# Reading an antibody interface with a glutaredoxin domain-containing protein

Target, a glutaredoxin domain-containing protein: MLEIFGWDPEDFRCGPCLKAKRLAETRGMVYDFIPLAKEKIEENHALNREELEKRMAEHAIELKTLPQIFFDGKLIGGFDDFKAKIQALEEERWNRM

Starting antibody Fv: VH: QVQLQQWGAGLLKPSETLSLTCAVYGGSFNSYFWSWIRQPPGKGLEWIGEIFPSGGTDYNPSLKSRVTMSVDTSKNQFSLKVSSVTAADTAVYFCARDHTFPPLMGVWGKGTTVTVSS VL: QSVLTQPPSASGTPGQRVSISCSGSSSDFFSLNVWWYQQLPGTAPKLLIFANNQRPSGVPDRFSGSKSGTSASLAISGLRSEDEADYYCAAYEISNDAWVFGTGTKVTVL

Modelled complex:
């Protein structure tokens, strides 16, 4: 459902990646965290990077930064895009009350 | 296991700058968000802000113009400065570790009382 | 900035059940998980409940939490004299990137 591609915290500590996880958790959202690595690249990291690059290319976007967040397979973007999307959904729900 | 020890000047005059430091013992410094929280006498808790050692800061909007947080990773310390203090800044100030997964403030300093005289 | 409203006080006798509400008025609150902190007199706050209803290790099961829509609740069953403290809810406000604490509830054991 919600997929967060981000730097593996055992390899590289990424503030925005951690904020994306925190945002999901503080909203009670179920998510998968999909780790990439910068320096200590293992096989799973390489596979995850290949998958992410493929999915970004399907959106005509070059992978430049992490995190990258997807919802139901659709690209939301980085942390700021994720935050903006959640704010919009919560405001929409509020306005329908 | 993880302990937070905090210190700083306890008595200030109006317009001075409040400066507090919190040292982290017995745990990783670089893996967590670090927060300051204050409590005016007889009142509730107010979150001031947080800092991530290799990243940025977030501050309470009501205080943002006067607040600066910093880290010293060589000493496992983080600090708070509040400029242009008034009597409204009189409070007990706590440092805390935000445990990023799950997000929670589970480890707190013992508090430092700061009084702004008139 | 959002306000998380709690009753200013609550009381009970030993063995009773006490409930404390926490309500928000912002659009964030419908989706928010809520944290609860206990503050004994003269001490730092202690995490009591996280993510609405989960207890950290060492917190007795007589403390429970729940959240429904715009309201969260902390319940203390089997009230004891050592439960006399201030209780704060907290949530993360997305619009301001900030933790927000509730107004606080003083629990008195009669």
């Amino acid at each position: 459902m919600l997929e967060i591609f981000g730097w593996d915290p055992e390899d590289f500590r990424c503030g925005p990646c951690l904020k994306a996880k925190r945002l999901a958790e503080t909203r009670g959202m179920v998510y998968d965290f999909i780790p990439l690595a910068k320096e200590k690249i293992e096989e799973n990291h390489a596979l995850n990077r290949e998958e992410l690059e493929k999915r970004m290319a399907e959106h005509a976007i070059e992978l430049k930064t992490l995190p990258q967040i997807f919802f139901d397979g659709k690209l939301i973007g980085g942390f700021d895009d994720f935050k903006a999307k959640i704010q919009a959904l919560e405001e929409e729900r509020w306005n329908r009350m | 296991q993880v302990q937070l020890q905090q210190w700083g000047a306890g008595l200030l005059k109006p317009s001075e700058t409040l400066s507090l430091t919190c040292a982290v013992y017995g745990g990783s410094f670089n893996s967590y968000f670090w927060s300051w929280i204050r409590q005016p006498p007889g009142k509730g808790l107010e979150w001031i802000g947080e800092i991530f050692p290799s990243g940025g800061t977030d501050y309470n909007p009501s205080l943002k113009s006067r607040v600066t947080m910093s880290v010293d990773t060589s000493k496992n310390q983080f600090s708070l400065k509040v400029s242009s203090v008034t009597a409204a800044d009189t409070a007990v100030y706590f440092c805390a570790r935000d445990h990023t997964f799950p997000p929670l403030m589970g480890v707190w300093g013992k508090g430092t009382t700061v009084t702004v005289s008139s | 900035q959002s306000v998380l409203t709690q009753p200013p006080s609550a009381s009970g006798t030993p063995g009773q059940r006490v409930s404390i509400s926490c309500s928000g008025s912002s659009s964030d609150f419908f989706s928010l998980n809520v944290w609860w902190y206990q503050q004994l007199p003269g001490t730092a706050p202690k995490l009591l409940i996280f993510a609405n209803n989960q207890r950290p290790s060492g917190v007795p099961d007589r403390f429970s939490g729940s959240k429904s829509g715009t309201s969260a609740s902390l319940a203390i069953s089997g009230l004891r004299s050592e439960d006399e403290a201030d209780y704060y809810c907290a949530a993360y406000e997305i619009s301001n990137d900030a933790w927000v604490f509730g107004t606080g509830t003083k629990v008195t054991v009669l």

The site is mostly helical. The heavy chain meets target Arg13 in a loop and Leu18, Lys19 and Arg22 on a helix. The light chain covers target Thr26 and Arg27 and the stretch from Lys83 to Met97. Numbering is sequential along each chain and follows no antibody scheme.

All structures and changes in binding here are predictions, not measurements. Each variant is made from and compared with the baseline, the best design so far.

## 1. Light-chain Ser31Asn

Problem: Light-chain Ser31 hydrogen-bonds to target Glu90 and Arg93. What does a larger polar side chain do?

Solution: Predicted binding holds steady, and the baseline stays. Asparagine only grazes target Arg27 and Arg93, and light-chain Asp28 loses its salt bridge to target Arg27, suggesting these polar contacts add little.

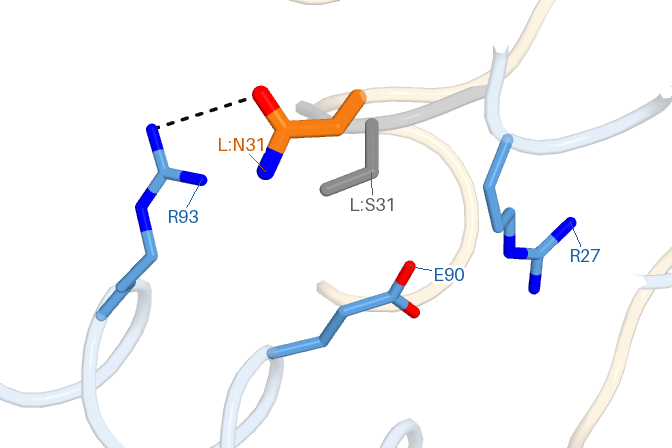
Light-chain Ser31Asn, with the old side chain gray, the new one orange, and target Arg27, Glu90 and Arg93 blue. Here and below, any dashes link polar atoms that lie close in one sampled model; a bond that most other predictions lack is treated as absent in the text.

## 2. Light-chain Ser27Gly

Problem: Light-chain Ser27 rests against target Glu91 and Trp94. What happens without its side chain?

Solution: No real change is predicted, so serine stays. Glycine brushes target Glu90 and Trp94, while heavy-chain Ser31 gains a hydrogen bond to target Arg13. The original packing seems dispensable.

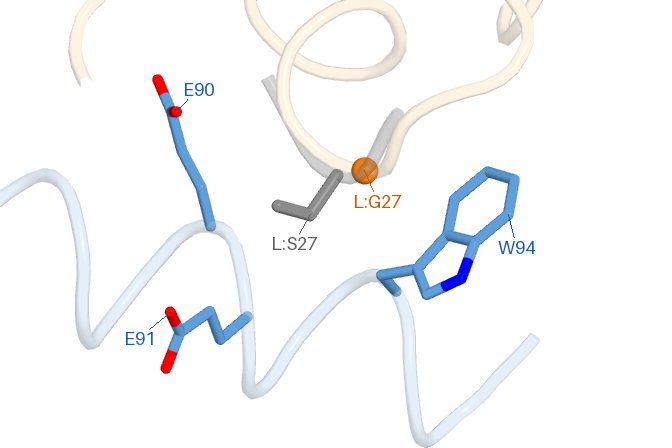
Light-chain Ser27Gly with target Glu90, Glu91 and Trp94.

## 3. Light-chain Ile94Arg

Problem: In CDR-L3, light-chain Ile94 sits among target Leu23, Arg27, Lys83, Ile86 and Gln87. How does arginine fare?

Solution: It is predicted to diminish binding and is dropped. Its placement is too uncertain to assign contacts. Plausibly, a positive charge is unwelcome on a partly hydrophobic patch flanked by basic residues.

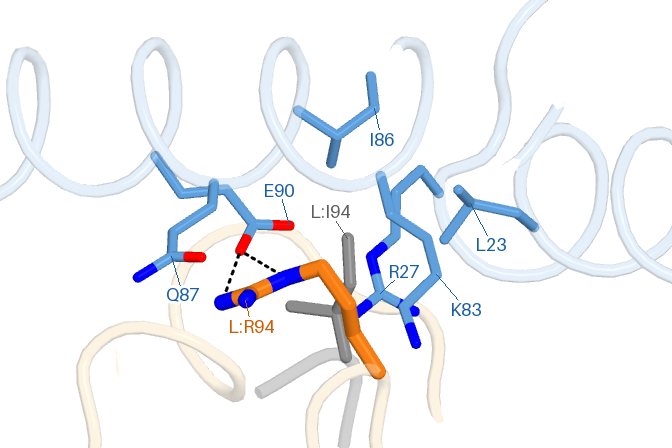
Light-chain Ile94Arg with target Leu23, Arg27, Lys83, Ile86 and Gln87.

## 4. Light-chain Leu32Ala

Problem: In CDR-L1, light-chain Leu32 leans on target Arg27. What follows from trimming it to alanine?

Solution: A large predicted gain makes this the new baseline. Alanine itself hardly meets the target, but light-chain Thr70 now reaches target Trp94, and light-chain Trp99 reaches target Thr26. Light-chain Asp28 trades its salt bridge with target Arg27 for a backbone hydrogen bond. Less bulk probably lets the light chain settle closer.

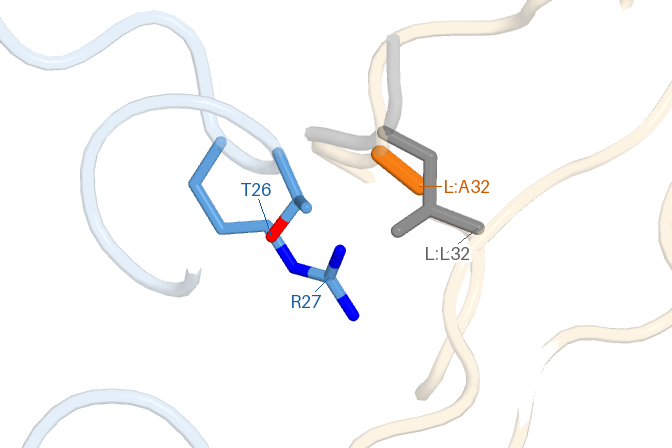
Light-chain Leu32Ala with target Thr26 and Arg27.

## 5. Light-chain Ala32Ile

Problem: Light-chain Ala32 only skims target Thr26, Arg27 and Glu90. What does isoleucine do here?

Solution: The predicted loss is large, so alanine stays. Isoleucine presses on target Arg27, but the light-chain Thr70 and Trp99 contacts vanish, as does the hydrogen bond from light-chain Ser31 to target Arg93. Like leucine, it appears to prop the surfaces apart.

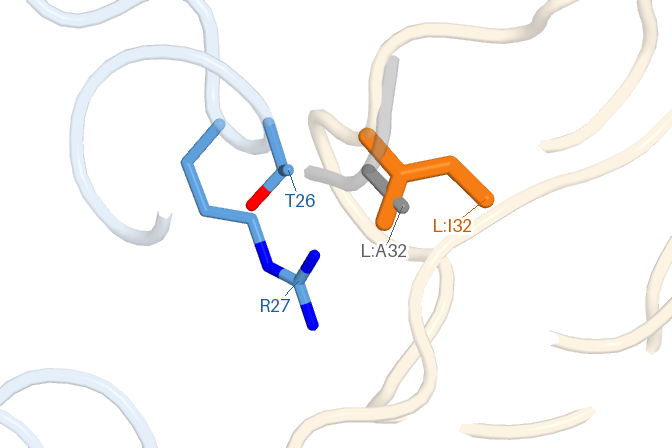
Light-chain Ala32Ile with target Thr26 and Arg27.

## 6. Light-chain Ser31Gln

Problem: Light-chain Ser31 touches target Glu90 and hydrogen-bonds to Arg93. How does glutamine compare?

Solution: Predicted binding is similar, and the baseline stands. Glutamine keeps the contact with target Glu90 but not the hydrogen bond, and light-chain Thr70 leaves target Trp94. Neither lost contact seems decisive.

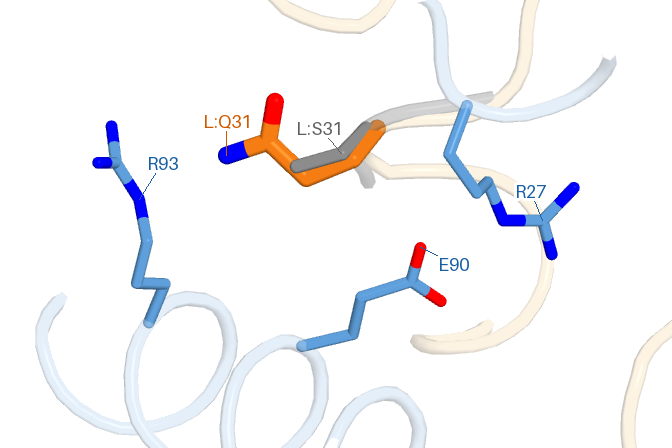
Light-chain Ser31Gln with target Arg27, Glu90 and Arg93.

## 7. Heavy-chain Phe52Asp

Problem: In CDR-H2, heavy-chain Phe52 lies across target Arg13, Cys14, Gly15 and Leu18. What if a small acid replaces the ring?

Solution: The mutation is predicted to boost binding and joins the baseline. Aspartate forms a salt bridge with target Arg13. At target Arg22, heavy-chain Thr100 gains a backbone hydrogen bond while light-chain Tyr92 loses its hydrogen bond. An acid likely suits this basic neighborhood better than a ring.

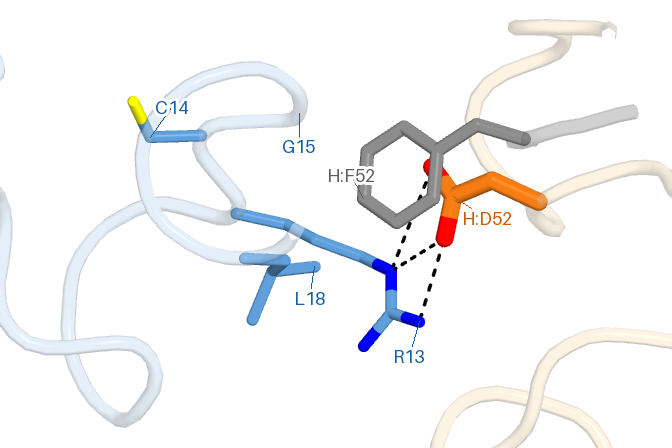
Heavy-chain Phe52Asp with target Arg13, Cys14, Gly15 and Leu18.

## 8. Heavy-chain Phe101Ser

Problem: In CDR-H3, heavy-chain Phe101 covers target Leu18, Lys21 and Arg22. What does serine do?

Solution: It brings a predicted loss and is discarded. Serine hydrogen-bonds to target Glu25, and among other shifts, heavy-chain Asp52 loses its salt bridge. So short a side chain probably cannot replace the ring's contact surface.

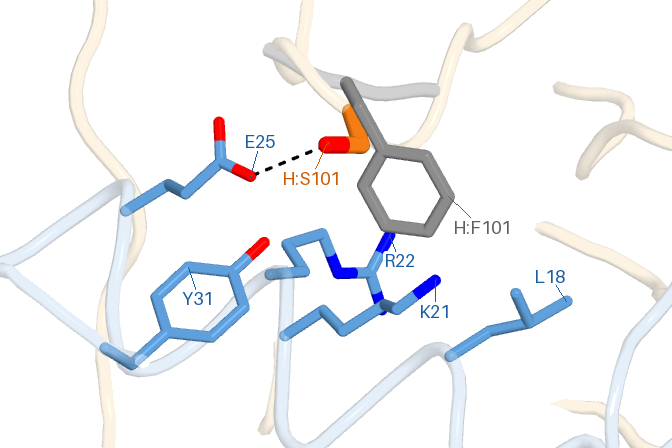
Heavy-chain Phe101Ser with target Leu18, Lys21, Arg22 and Glu25.

## 9. Light-chain Asn33Leu

Problem: Light-chain Asn33 hydrogen-bonds to the backbone of target Glu25, and its own backbone bonds to that of target Thr26. How does leucine fare?

Solution: Predicted binding is essentially unchanged, so asparagine stays. Leucine retains the backbone bond and lies along target Thr26, Arg27 and Gly28, perhaps offsetting the lost side-chain bond.

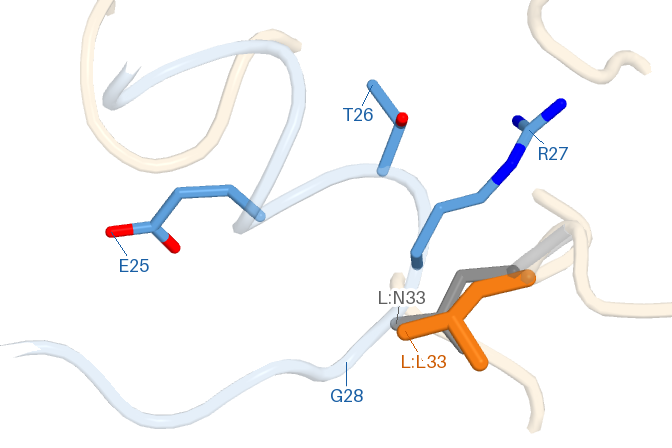
Light-chain Asn33Leu with target Glu25, Thr26, Arg27 and Gly28.

## 10. Light-chain Phe30Gly

Problem: Light-chain Phe30 nestles against target Arg93, Trp94 and Met97. What follows from removing its side chain?

Solution: Neither gain nor loss is predicted, and the baseline remains. Glycine makes no lasting contact, so the ring apparently contributes less than its packing suggests.

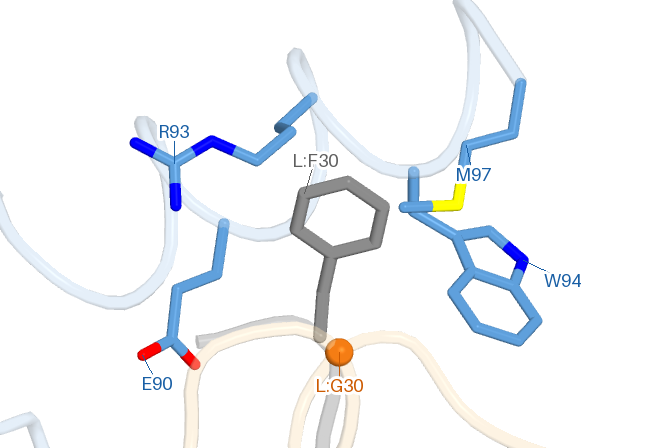
Light-chain Phe30Gly with target Arg93, Trp94 and Met97.

## 11. Light-chain Ser31Gly

Problem: Light-chain Ser31 still contacts target Glu90 and hydrogen-bonds to Arg93. What does glycine do?

Solution: The prediction is level, and serine is retained. Glycine only brushes target Thr26, Arg27 and Glu90. As with asparagine and glutamine, the hydrogen bond appears optional.

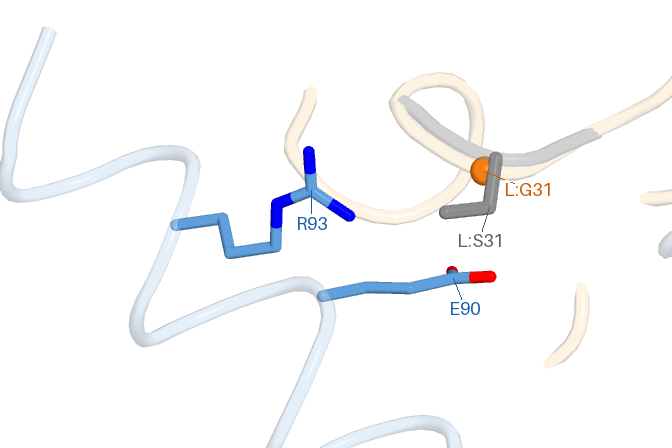
Light-chain Ser31Gly with target Glu90 and Arg93.

## 12. Heavy-chain Phe33Leu

Problem: In CDR-H1, heavy-chain Phe33 rests on target Leu18 and Arg22. How does a smaller hydrophobic residue compare?

Solution: Leucine is predicted to boost binding and enters the baseline. It keeps both contacts and adds target Lys19. Heavy-chain Ser28 and Asn30 gain side-chain hydrogen bonds to target Glu10 and Arg13, respectively, although heavy-chain Asp52 loses its salt bridge. Leucine may fit the helix better, letting CDR-H1 engage the target loop.

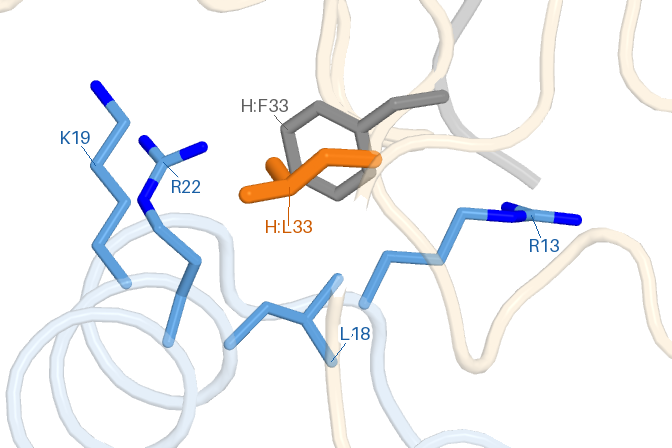
Heavy-chain Phe33Leu with target Arg13, Leu18, Lys19 and Arg22.

## 13. Heavy-chain Asn30Ser

Problem: Heavy-chain Asn30 touches target Pro9 and Arg13, hydrogen-bonding to the latter. What does a shorter polar residue do?

Solution: Serine is predicted to diminish binding sharply and is rejected. It scarcely reaches target Arg13. Heavy-chain Ser28 and Ser31 lose their hydrogen bonds to target Glu10, and heavy-chain Leu33 leaves target Lys19. Asparagine likely anchors this whole network.

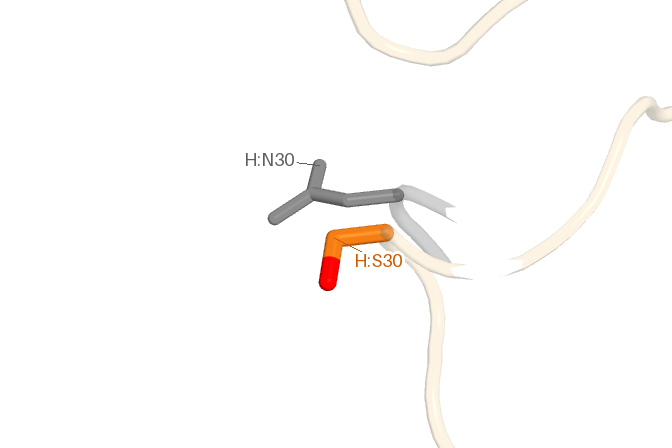
Heavy-chain Asn30Ser, with the old binder overlaid on the new pose.

## 14. Heavy-chain Phe101Arg

Problem: In the current baseline, heavy-chain Phe101 merely grazes target Glu25. What happens with arginine?

Solution: Predicted binding stays much the same, so the baseline holds. Arginine lies against target Tyr31. The ring now appears to have little contact to lose.

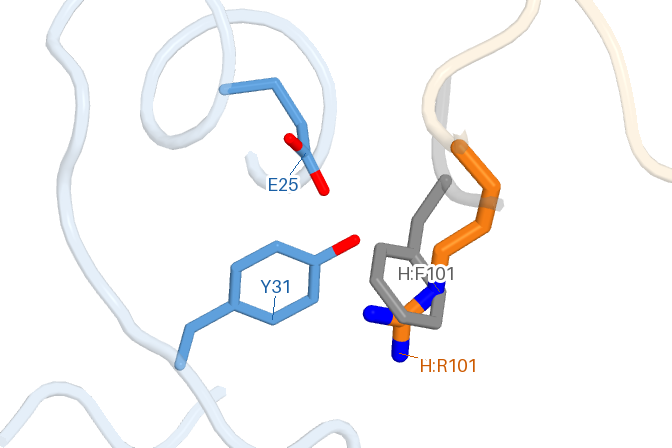
Heavy-chain Phe101Arg with target Glu25 and Tyr31.

## 15. Heavy-chain Phe101Leu

Problem: Heavy-chain Phe101 has the same faint contact with target Glu25. How does leucine fare?

Solution: The mutation is predicted to be neutral and is not kept. Leucine skims target Glu25 and Tyr31. It and arginine may be tolerated because they are larger than serine, but serine was tried on a different baseline, where the ring was more engaged.

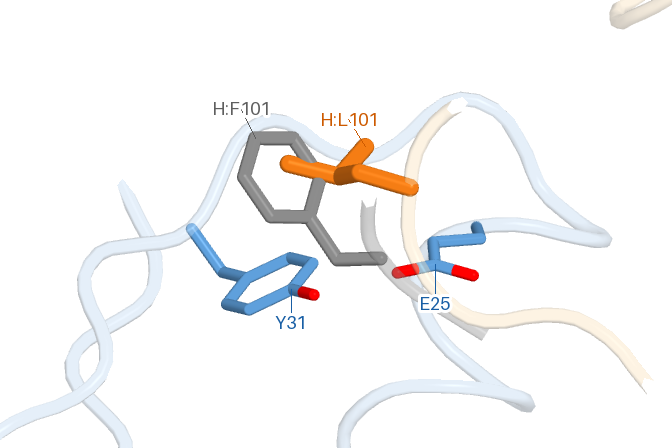
Heavy-chain Phe101Leu with target Glu25 and Tyr31.

## 16. Light-chain Asn33Arg

Problem: Light-chain Asn33 bonds to the backbones of target Glu25 and Thr26 and rests on the latter residue. What does a long, charged side chain do?

Solution: No clear difference is predicted, and asparagine stays. Like leucine, arginine keeps the backbone-to-backbone bond and contacts target Thr26, Arg27 and Gly28. That bond needs no particular side chain, which may explain the tolerance.

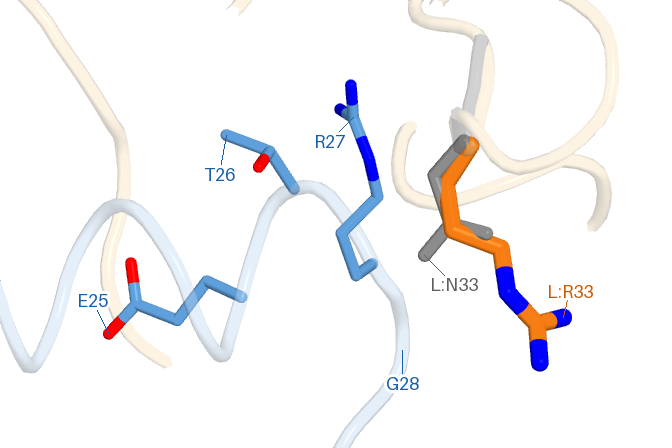
Light-chain Asn33Arg with target Glu25, Thr26, Arg27 and Gly28.

## 17. Light-chain Phe30Ala

Problem: Light-chain Phe30 spans target Arg93, Trp94 and Met97. What if only a methyl group remains?

Solution: Predicted binding is about equal, leaving the baseline in place. Alanine contacts only target Trp94. As with glycine, the ring seems unnecessary.

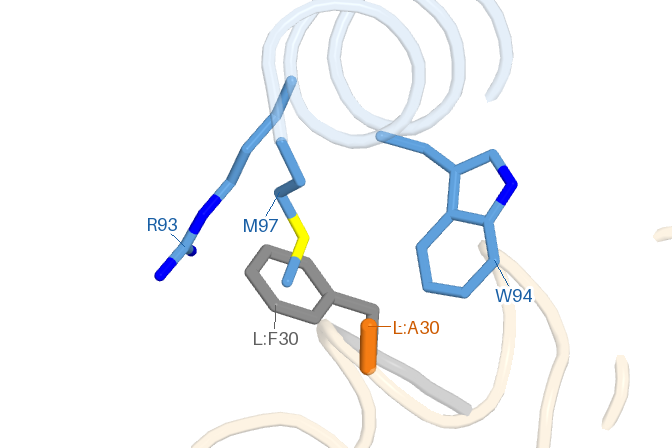
Light-chain Phe30Ala with target Arg93, Trp94 and Met97.

## What this target wants from a binder

The best design is variant 12, which carries heavy-chain Phe33Leu/Phe52Asp and light-chain Leu32Ala. It shows a large predicted gain over the start, and its interface is modelled with confidence.

Final sequence: VH: QVQLQQWGAGLLKPSETLSLTCAVYGGSFNSYLWSWIRQPPGKGLEWIGEIDPSGGTDYNPSLKSRVTMSVDTSKNQFSLKVSSVTAADTAVYFCARDHTFPPLMGVWGKGTTVTVSS VL: QSVLTQPPSASGTPGQRVSISCSGSSSDFFSANVWWYQQLPGTAPKLLIFANNQRPSGVPDRFSGSKSGTSASLAISGLRSEDEADYYCAAYEISNDAWVFGTGTKVTVL

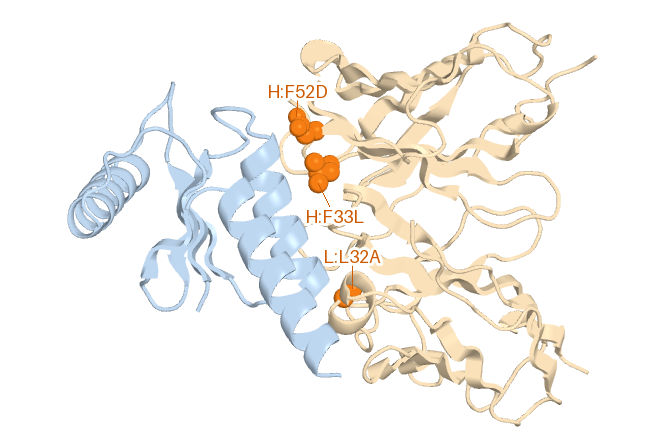
The final complex, with the target pale blue, the binder pale orange and side chains that differ from the start as orange spheres.

On the heavy chain, the predictions favor asparagine at 30 to hold target Arg13, and leucine over phenylalanine at 33 against target Leu18, Lys19 and Arg22. They prefer aspartate to phenylalanine at 52, although its salt bridge does not persist. On the light chain, they favor a small residue at 32 and hydrophobic isoleucine at 94, between the target's helices.

The final model also pairs acids with the target's basic residues: heavy-chain Glu50 and Asp98 with target Arg22, heavy-chain Asp58 with target Lys19, and light-chain Asp28 and Asp97 with target Arg27 and Lys83, respectively. Light-chain Trp35, Tyr92 and Trp99 surround target Thr26. No variant tests these positions directly.

Light-chain positions 27, 30, 31 and 33 tolerate every mutation tried, with no predicted gain. The predictions argue against leucine or isoleucine at light-chain 32, arginine at light-chain 94, and serine at heavy-chain 30 or 101.